# Shaping a minibinder against USSDB7A

USSDB7A is a cytoplasmic protein from Rhodobacterales. The site considered here consists of an exposed β-strand edge, a hydrophobic patch beside it and a loop rich in serine and arginine.

Target sequence, possibly one domain of the full protein: MPISGYVKIDDIKGESKRADHEEEIDVHSISWNVAQRSSANLGSGRSRGRAEISDISVRKFTDAASPYLAQAAMQGKSLPEIVIMARKDSGDTHLDYLQFTLTNAAISGFRILPTPSGTEEQLPEEEVSFTAEKIKMKYVTQADDHSAGAEHEFEYDLVAGA

Starting minibinder, 90 residues long: DDEDEVEEEIEQDVSAGADDDEAQDEIVEDYFRRVRYLLGLDAPSADETDFFRRLEELEAEGIDATATTSLRIRSDGSARLSRILRVRRN

Backbone model:
């Protein structure tokens, strides 16, 4: 089933015309990494340090938001909230099934990816990375009886490490 | 970026195709559970315990290593969960 991705930033408008996501930034890939490092530097009997969360990254094609995303990244602009949403689209059915809410966020990276030879009519692909003081992840499943399923969520304060 | 350092990558991929909504949901749910474990919110599954046992062994030997768990979701409906153990050896 195809999905649609959106990024909402109040002060940075994209080109989406989809209901409930108008003027949001269309994205076609969402990625998130969590790392854990072996480290003797901690010196703890618990031996492992806390997991390190990487930035959340999205991939998109160049659009109206691109110059403003790049500018915000260069300025280190503080963004009160960034919402990243994945929606399942199936004919008449739309389900917002995976949501990241980033609080007190910033754009930590903006990069234009190389365009392969022979695809000059395709707009360039970009990768945008976000960091935040707090991350909320919400995930919605479909129940076995095909009704709206369980919601799962957690929040994690990256500053406090909790 | 030191050419004298030897890096060893031990990659372990878990992925499913884009044709099955249940497979995509299972990958996202699996990532959610692994992230909660890595953040200290949940106990590990048996599979996670085996993967991270190697990291613990390297730590006991004083070897610098990083275990990364990654999720990527694409608009074609594909999803990929990967696990990479990166090891630096002198």
């Amino acid at each position: 089933m195809p999905i649609s991705g959106y990024v909402k930033i109040d002060d940075i408008k994209g080109e989406s015309k989809r209901a409930d996501h108008e003027e949001e930034i269309d994205v076609h890939s969402i990625s998130w990494n969590v790392a854990q490092r072996s480290s003797a530097n901690l010196g703890s009997g618990r031996s492992r340090g806390r997991a390190e969360i990487s930035d959340i990254s999205v991939r998109k094609f160049t659009d109206a938001a691109s110059p403003y995303l790049a500018q915000a990244a260069m300025q280190g602009k503080s963004l009160p909230e960034i919402v990243i949403m994945a929606r399942k689209d199936s004919g008449d059915t739309h389900l917002d099934y995976l949501q990241f809410t980033l609080t007190n966020a910033a754009i930590s990276g903006f990069r234009i990816l190389p365009t392969p030879s022979g695809t000059e009519e395709q707009l360039p692909e970009e990768e945008v990375s976000f960091t935040a003081e707090k991350i909320k992840m919400k995930y919605v499943t479909q129940a076995d009886d095909h009704s709206a399923g369980a919601e799962h969520e957690f929040e994690y304060d990256l500053v406090a490490g909790a | 970026d030191d050419e004298d350092e030897v890096e060893e990558e031990i990659e372990q991929d878990v992925s499913a195709g884009a044709d099955d909504d249940e497979a995509q949901d299972e990958i996202v749910e699996d990532y959610f559970r692994r992230v909660r474990y890595l953040l200290g919110l949940d106990a590990p599954s048996a599979d996670e315990t085996d993967f991270f046992r190697r990291l613990e062994e390297l730590e006991a030997e004083g070897i610098d290593a990083t275990a990364t768990t990654s999720l990527r979701i694409r608009s074609d409906g594909s999803a990929r969960l990967s696990r990479i153990l990166r090891v630096r050896r002198n």

The binder's strand 2 pairs with the target's backbone from Ile30 to Ser38. Helix 1 lies across the patch, which includes target Trp32, Val34, Met137 and Phe154, while helix 2 sits near target Gln36, Ser38 and Arg48.

All structures here, and all verdicts on whether a change helps or harms binding, are computed rather than measured. Each mutant is made from and compared with the working design, meaning the best one so far.

## Strand 2, its preceding loop and the middle of helix 1

After I73L, the modelled interface is plausibly as stable as before. Binder Ile73, on strand 2, rests against target Ile3 and pairs backbone to backbone with target Ile30. Leucine gives up the Ile3 contact but keeps the pairing and adds a backbone hydrogen bond to target Ser29. Swapping these similar hydrophobic residues looks like an even trade, and the working design keeps isoleucine.

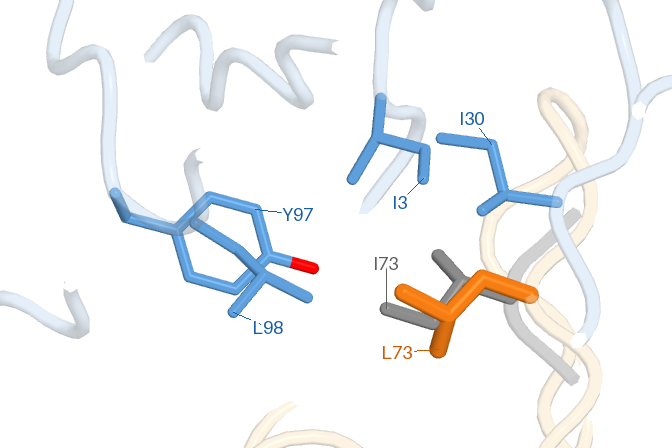
I73L, with the old side chain in gray, the new one in orange, and target Ile3, Ile30, Tyr97 and Leu98 in blue. Throughout, dashed lines are the polar contacts of just the one model drawn; the text goes by what most predictions agree on, which may be fewer bonds.

In silico, D64L should lower affinity for the target. Binder Asp64, in the loop before strand 2, forms a salt bridge with target Arg37, whereas leucine only grazes target Ser38. A greasy side chain in these polar surroundings probably offers nothing to replace the lost interaction. Aspartate stays.

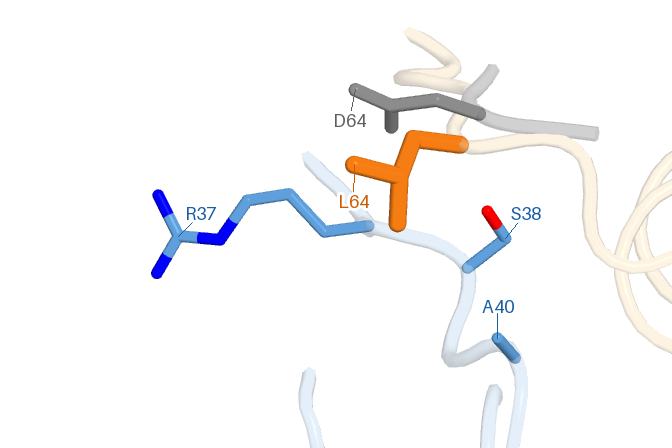
D64L beside target Arg37, Ser38 and Ala40.

Predicted affinity with F32R is essentially unaltered. On helix 1, binder Phe32 nestles among target Met137, His152, Glu153 and Phe154, and of these arginine retains only Met137. New contacts elsewhere, including a hydrogen bond from binder Glu59 to target Ser39, may compensate. The change is not kept.

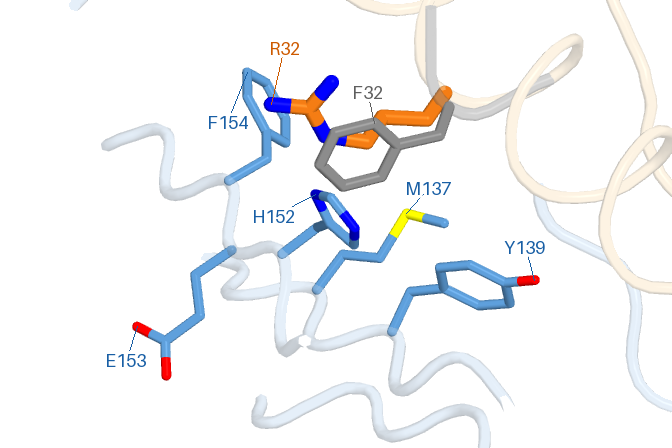
F32R among target Met137, Tyr139, His152, Glu153 and Phe154.

Given I73Q, predicted binding drops sharply. The mutant cannot be placed on the target with confidence, so its contacts are unknown. Since isoleucine and leucine both serve here, the likely problem is a polar amide in the hydrophobic space by target Ile3 and Ile30, where it would shed water without finding good partners. Binder Ile73 remains.

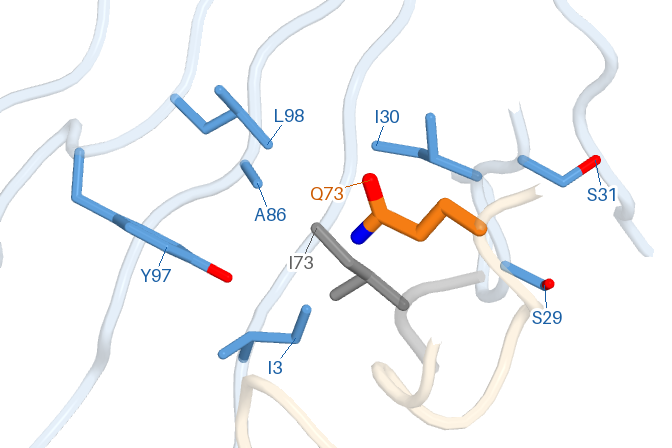
I73Q laid onto the earlier design's pose, near target Ile3, Ile30, Ala86, Tyr97 and Leu98.

The short version for F32W is that predicted binding likely does not change. Tryptophan holds on to target Met137 and Phe154 but lets go of His152 and Glu153. The larger ring seems to cover the hydrophobic part of this spot without adding anything useful, so the starting sequence is still the working design.

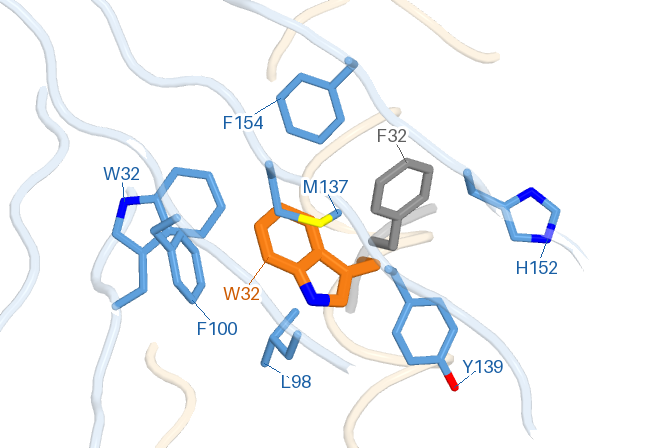
F32W surrounded by target Trp32, Met137, Tyr139, His152 and Phe154.

## The helices along the target's edge strand

With L55F, the modelled interface is plausibly far more stable. Binder Leu55, on helix 2, lies against target Gln36 and Ser38, and phenylalanine reaches Arg37 as well. The backbone of binder Leu38 also gains a hydrogen bond to target Gln36, while binder Thr68 shifts from target Asn33 to Ala35. A broad, flat ring may cover the end of the strand better and help seat its neighbours. L55F enters the working design.

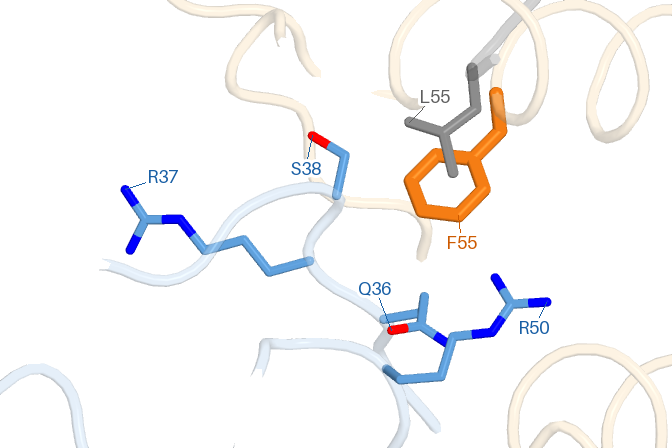
L55F against target Gln36, Arg37, Ser38 and Arg50, with the old binder laid onto the new pose.

By computation, Y31F should raise affinity. Binder Tyr31, on helix 1, touches target Trp32 and Met137 and hydrogen-bonds to the Trp32 backbone. Phenylalanine loses that bond and settles against target Trp32 and Val34. One reading is that burying the hydroxyl costs more than its hydrogen bond repays. Y31F is carried forward alongside L55F.

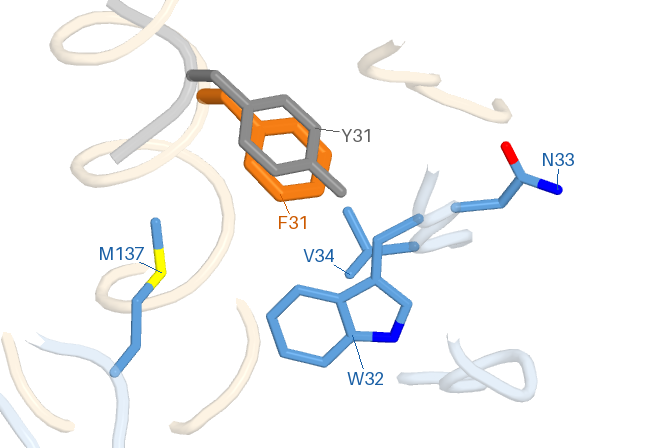
Y31F next to target Trp32, Asn33, Val34 and Met137.

Expected affinity is compromised by F55L. Returning to leucine preserves contact with target Gln36 and Ser38 but loses Arg37, and binder Thr68 leaves target Ala35. The ring therefore appears useful whether binder position 31 holds tyrosine or phenylalanine, and Phe55 stays.

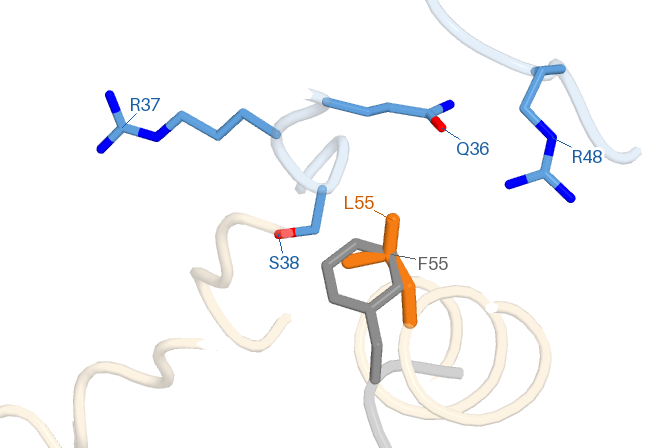
F55L alongside target Gln36, Arg37, Ser38 and Arg48.

With E59A, computed binding stays level. In the working design, Glu59 on helix 2 leans on target Ser38 and hydrogen-bonds to the backbone and side chain of target Ser39. Alanine merely brushes Ser38. Those bonds may be worth little because water can satisfy the same groups. Glutamate is retained.

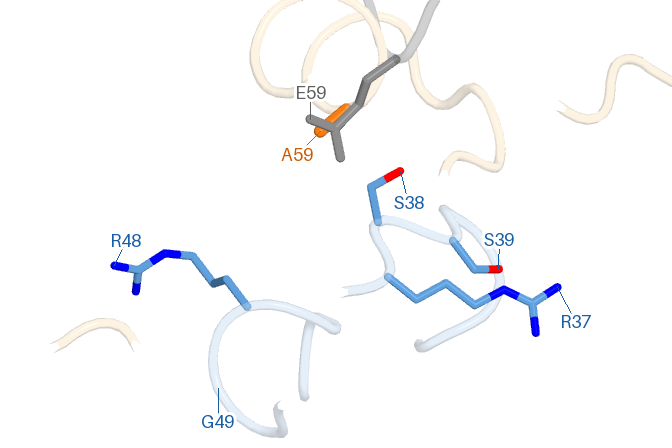
E59A facing target Arg37, Ser38, Ser39 and Arg48.

In short, the prediction for F55T is likely much worse binding. Where phenylalanine spans target Gln36 to Ser38, threonine scarcely reaches Ser38. The adjoining binder loop suffers too: Ile63 loses its backbone hydrogen bond to target Ser38, and Asp64 its salt bridge with target Arg37. The order of phenylalanine, then leucine, then threonine suggests that this position rewards a large nonpolar surface. The working design keeps its ring.

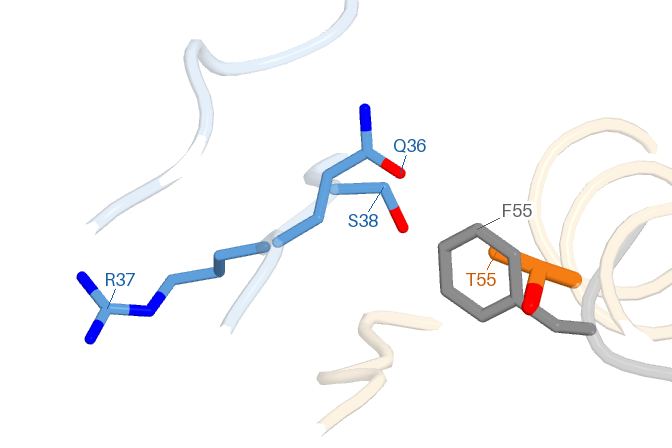
F55T beside target Gln36, Arg37 and Ser38.

## The end of helix 1

The predicted interface after L39I is plausibly just as stable. Binder Leu39 meets target Ile53, Phe154 and Tyr156, and isoleucine keeps the aromatic partners while losing Ile53. Hydrophobic contact with those rings seems sufficient, but with nothing gained, leucine stays.

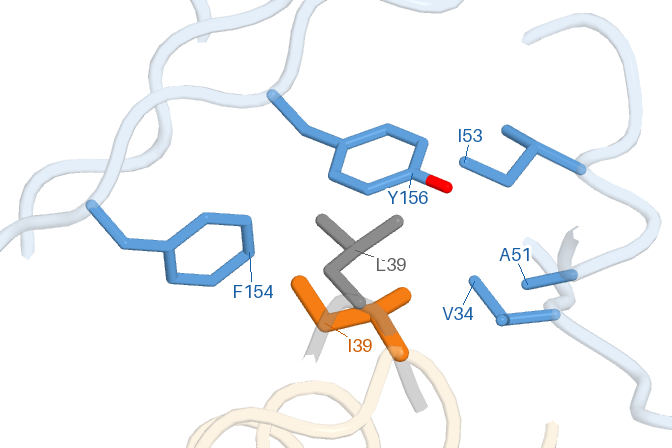
L39I among target Val34, Ala51, Ile53, Phe154 and Tyr156.

Y37L should weaken affinity, according to the modelling. Binder Tyr37 hydrogen-bonds to target Arg48 in the starting complex, though it only skims that residue in the working design. Leucine makes no lasting contact with the target. Tyrosine's reach and polar tip may suit the arginine, but so faint a contact does not fully explain the loss. The change is set aside.

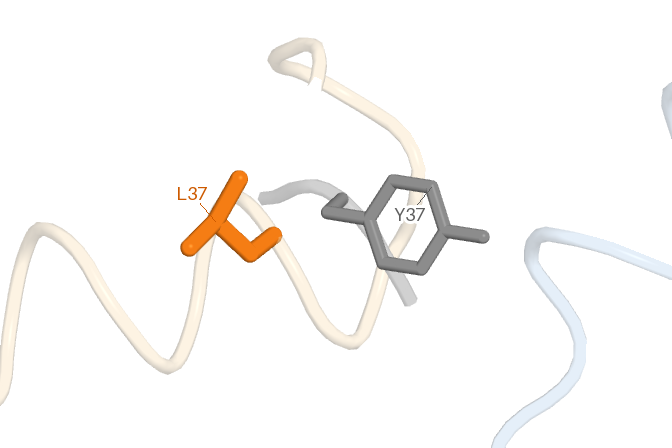
Y37L on the binder, with no target residue close enough to be drawn.

## The loop after helix 2, and strand 3

For G62I, predicted affinity is reduced. Binder Gly62 has no steady partner on the target, and isoleucine only just reaches target Ala40. Around it, however, binder Glu59 comes away from target Ser38, and the backbones of binder Ile63 and Ala65 lose hydrogen bonds to that serine. Glycine allows backbone angles that a β-branched residue resists, so it probably lets this loop turn into place. Gly62 is kept.

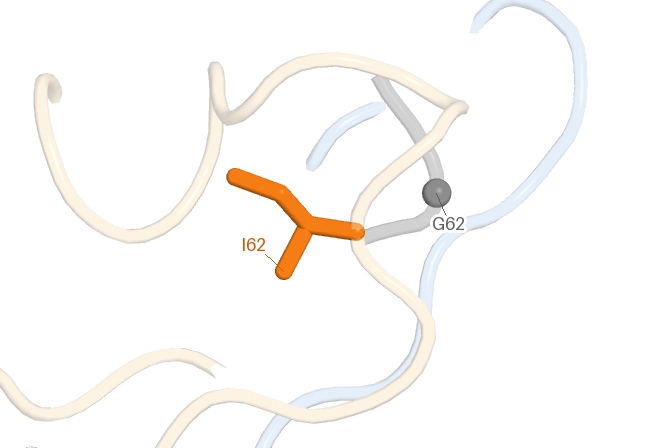
G62I with the old binder laid onto the new pose and no target residue near enough to show.

Modelled binding holds steady with V87I. This position is on the binder's strand 3, where neither valine nor isoleucine makes persistent contact with the target. A conservative swap away from the interface presumably has little to act on, and valine remains.

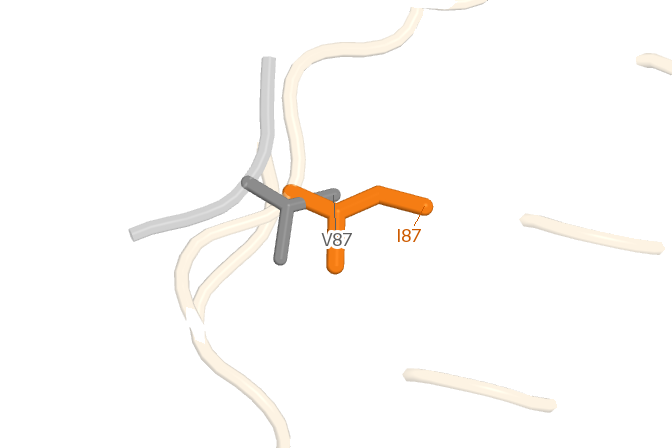
V87I on the binder, with no target residue within drawing range.

## Helix 1 and the approach to strand 2

The short version for R34D is likely better binding, as computed. Binder Arg34, on helix 1, hydrogen-bonds to target Gln36, while aspartate has no stable contact with the target. Elsewhere, binder Glu59 comes to rest on target Arg48, and binder Ser70 loses a hydrogen bond to target Asn33.

These contacts alone do not explain the gain. One possibility is that a negative charge suits a binder facing target Arg37, Arg46 and Arg48 better than a positive one does. R34D joins the working design.

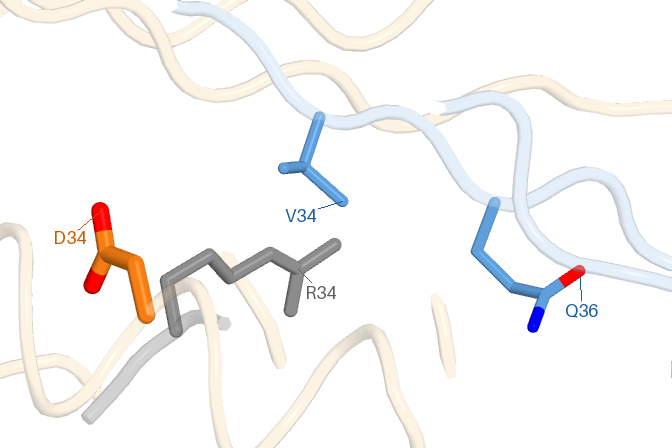
R34D near target Val34 and Gln36.

After D64N, the computed interface is plausibly no more or less stable. The salt bridge with target Arg37 disappears, but asparagine lies against target Ala40 and hydrogen-bonds to its backbone. Set beside D64L, this suggests that the charge is dispensable if the replacement finds a polar interaction of its own. The working design keeps Asp64.

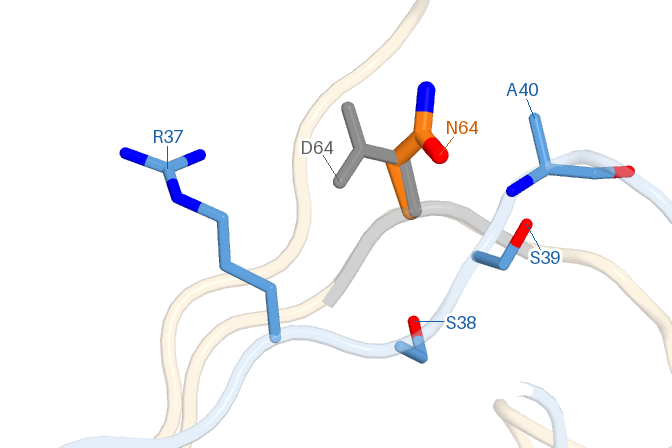
D64N along target Arg37, Ser38, Ser39 and Ala40.

In silico, F32M should not alter affinity. Methionine preserves phenylalanine's contacts with target Met137, His152 and Phe154 and loses Glu153, while binder Glu29 gains a hydrogen bond to target Tyr139. Like the other residues tried here, it has enough nonpolar length to reach Met137, which may be what matters. Binder Phe32 stays.

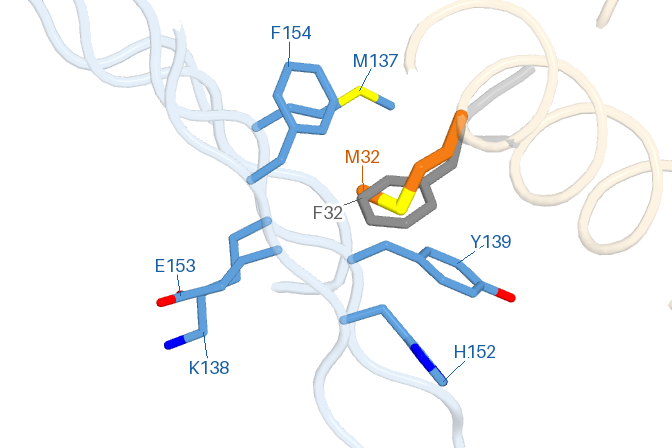
F32M amid target Met137, Tyr139, His152, Glu153 and Phe154.

## The whole interface

The best design of the series carries Y31F/R34D/L55F. It is predicted to bind far better than the start, and its interface is modelled with confidence.

Final sequence: DDEDEVEEEIEQDVSAGADDDEAQDEIVEDFFRDVRYLLGLDAPSADETDFFRRFEELEAEGIDATATTSLRIRSDGSARLSRILRVRRN

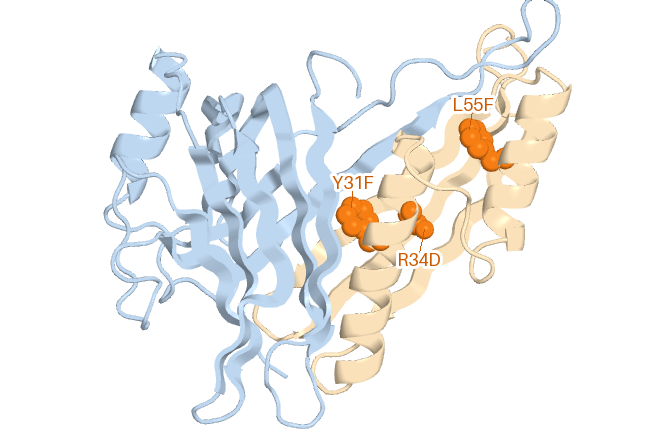
The whole final complex, with the target in pale blue, the binder in pale orange and the side chains of Y31F/R34D/L55F as orange spheres.

## What this target wants from a binder

The predictions favor a binder that extends the target's sheet and covers the patch beside it. Binder Ala65, Ala67, Thr69, Leu71, Ile73 and Ser75 supply the backbone pairing. On helix 1, Val28, Phe31, Phe32, Val35, Leu38 and Leu39 form a hydrophobic face over target Trp32, Val34, Met137, Phe154 and their neighbours.

The strongest predicted preferences are for phenylalanine at binder position 55, over target Gln36 and Ser38, and for an aliphatic residue, isoleucine or leucine, at 73. Phenylalanine is also favored over tyrosine at 31, aspartate over arginine at 34, and tyrosine over leucine at 37. The binder loop before strand 2 does best with glycine at 62 and a polar aspartate or asparagine at 64.

Binder positions 32, 39, 59 and 87 tolerate the changes tried, even where contacts are lost. What the predictions disfavor is a smaller side chain at 55, a polar one at 73, or a branched hydrophobic one at 37, 62 or 64.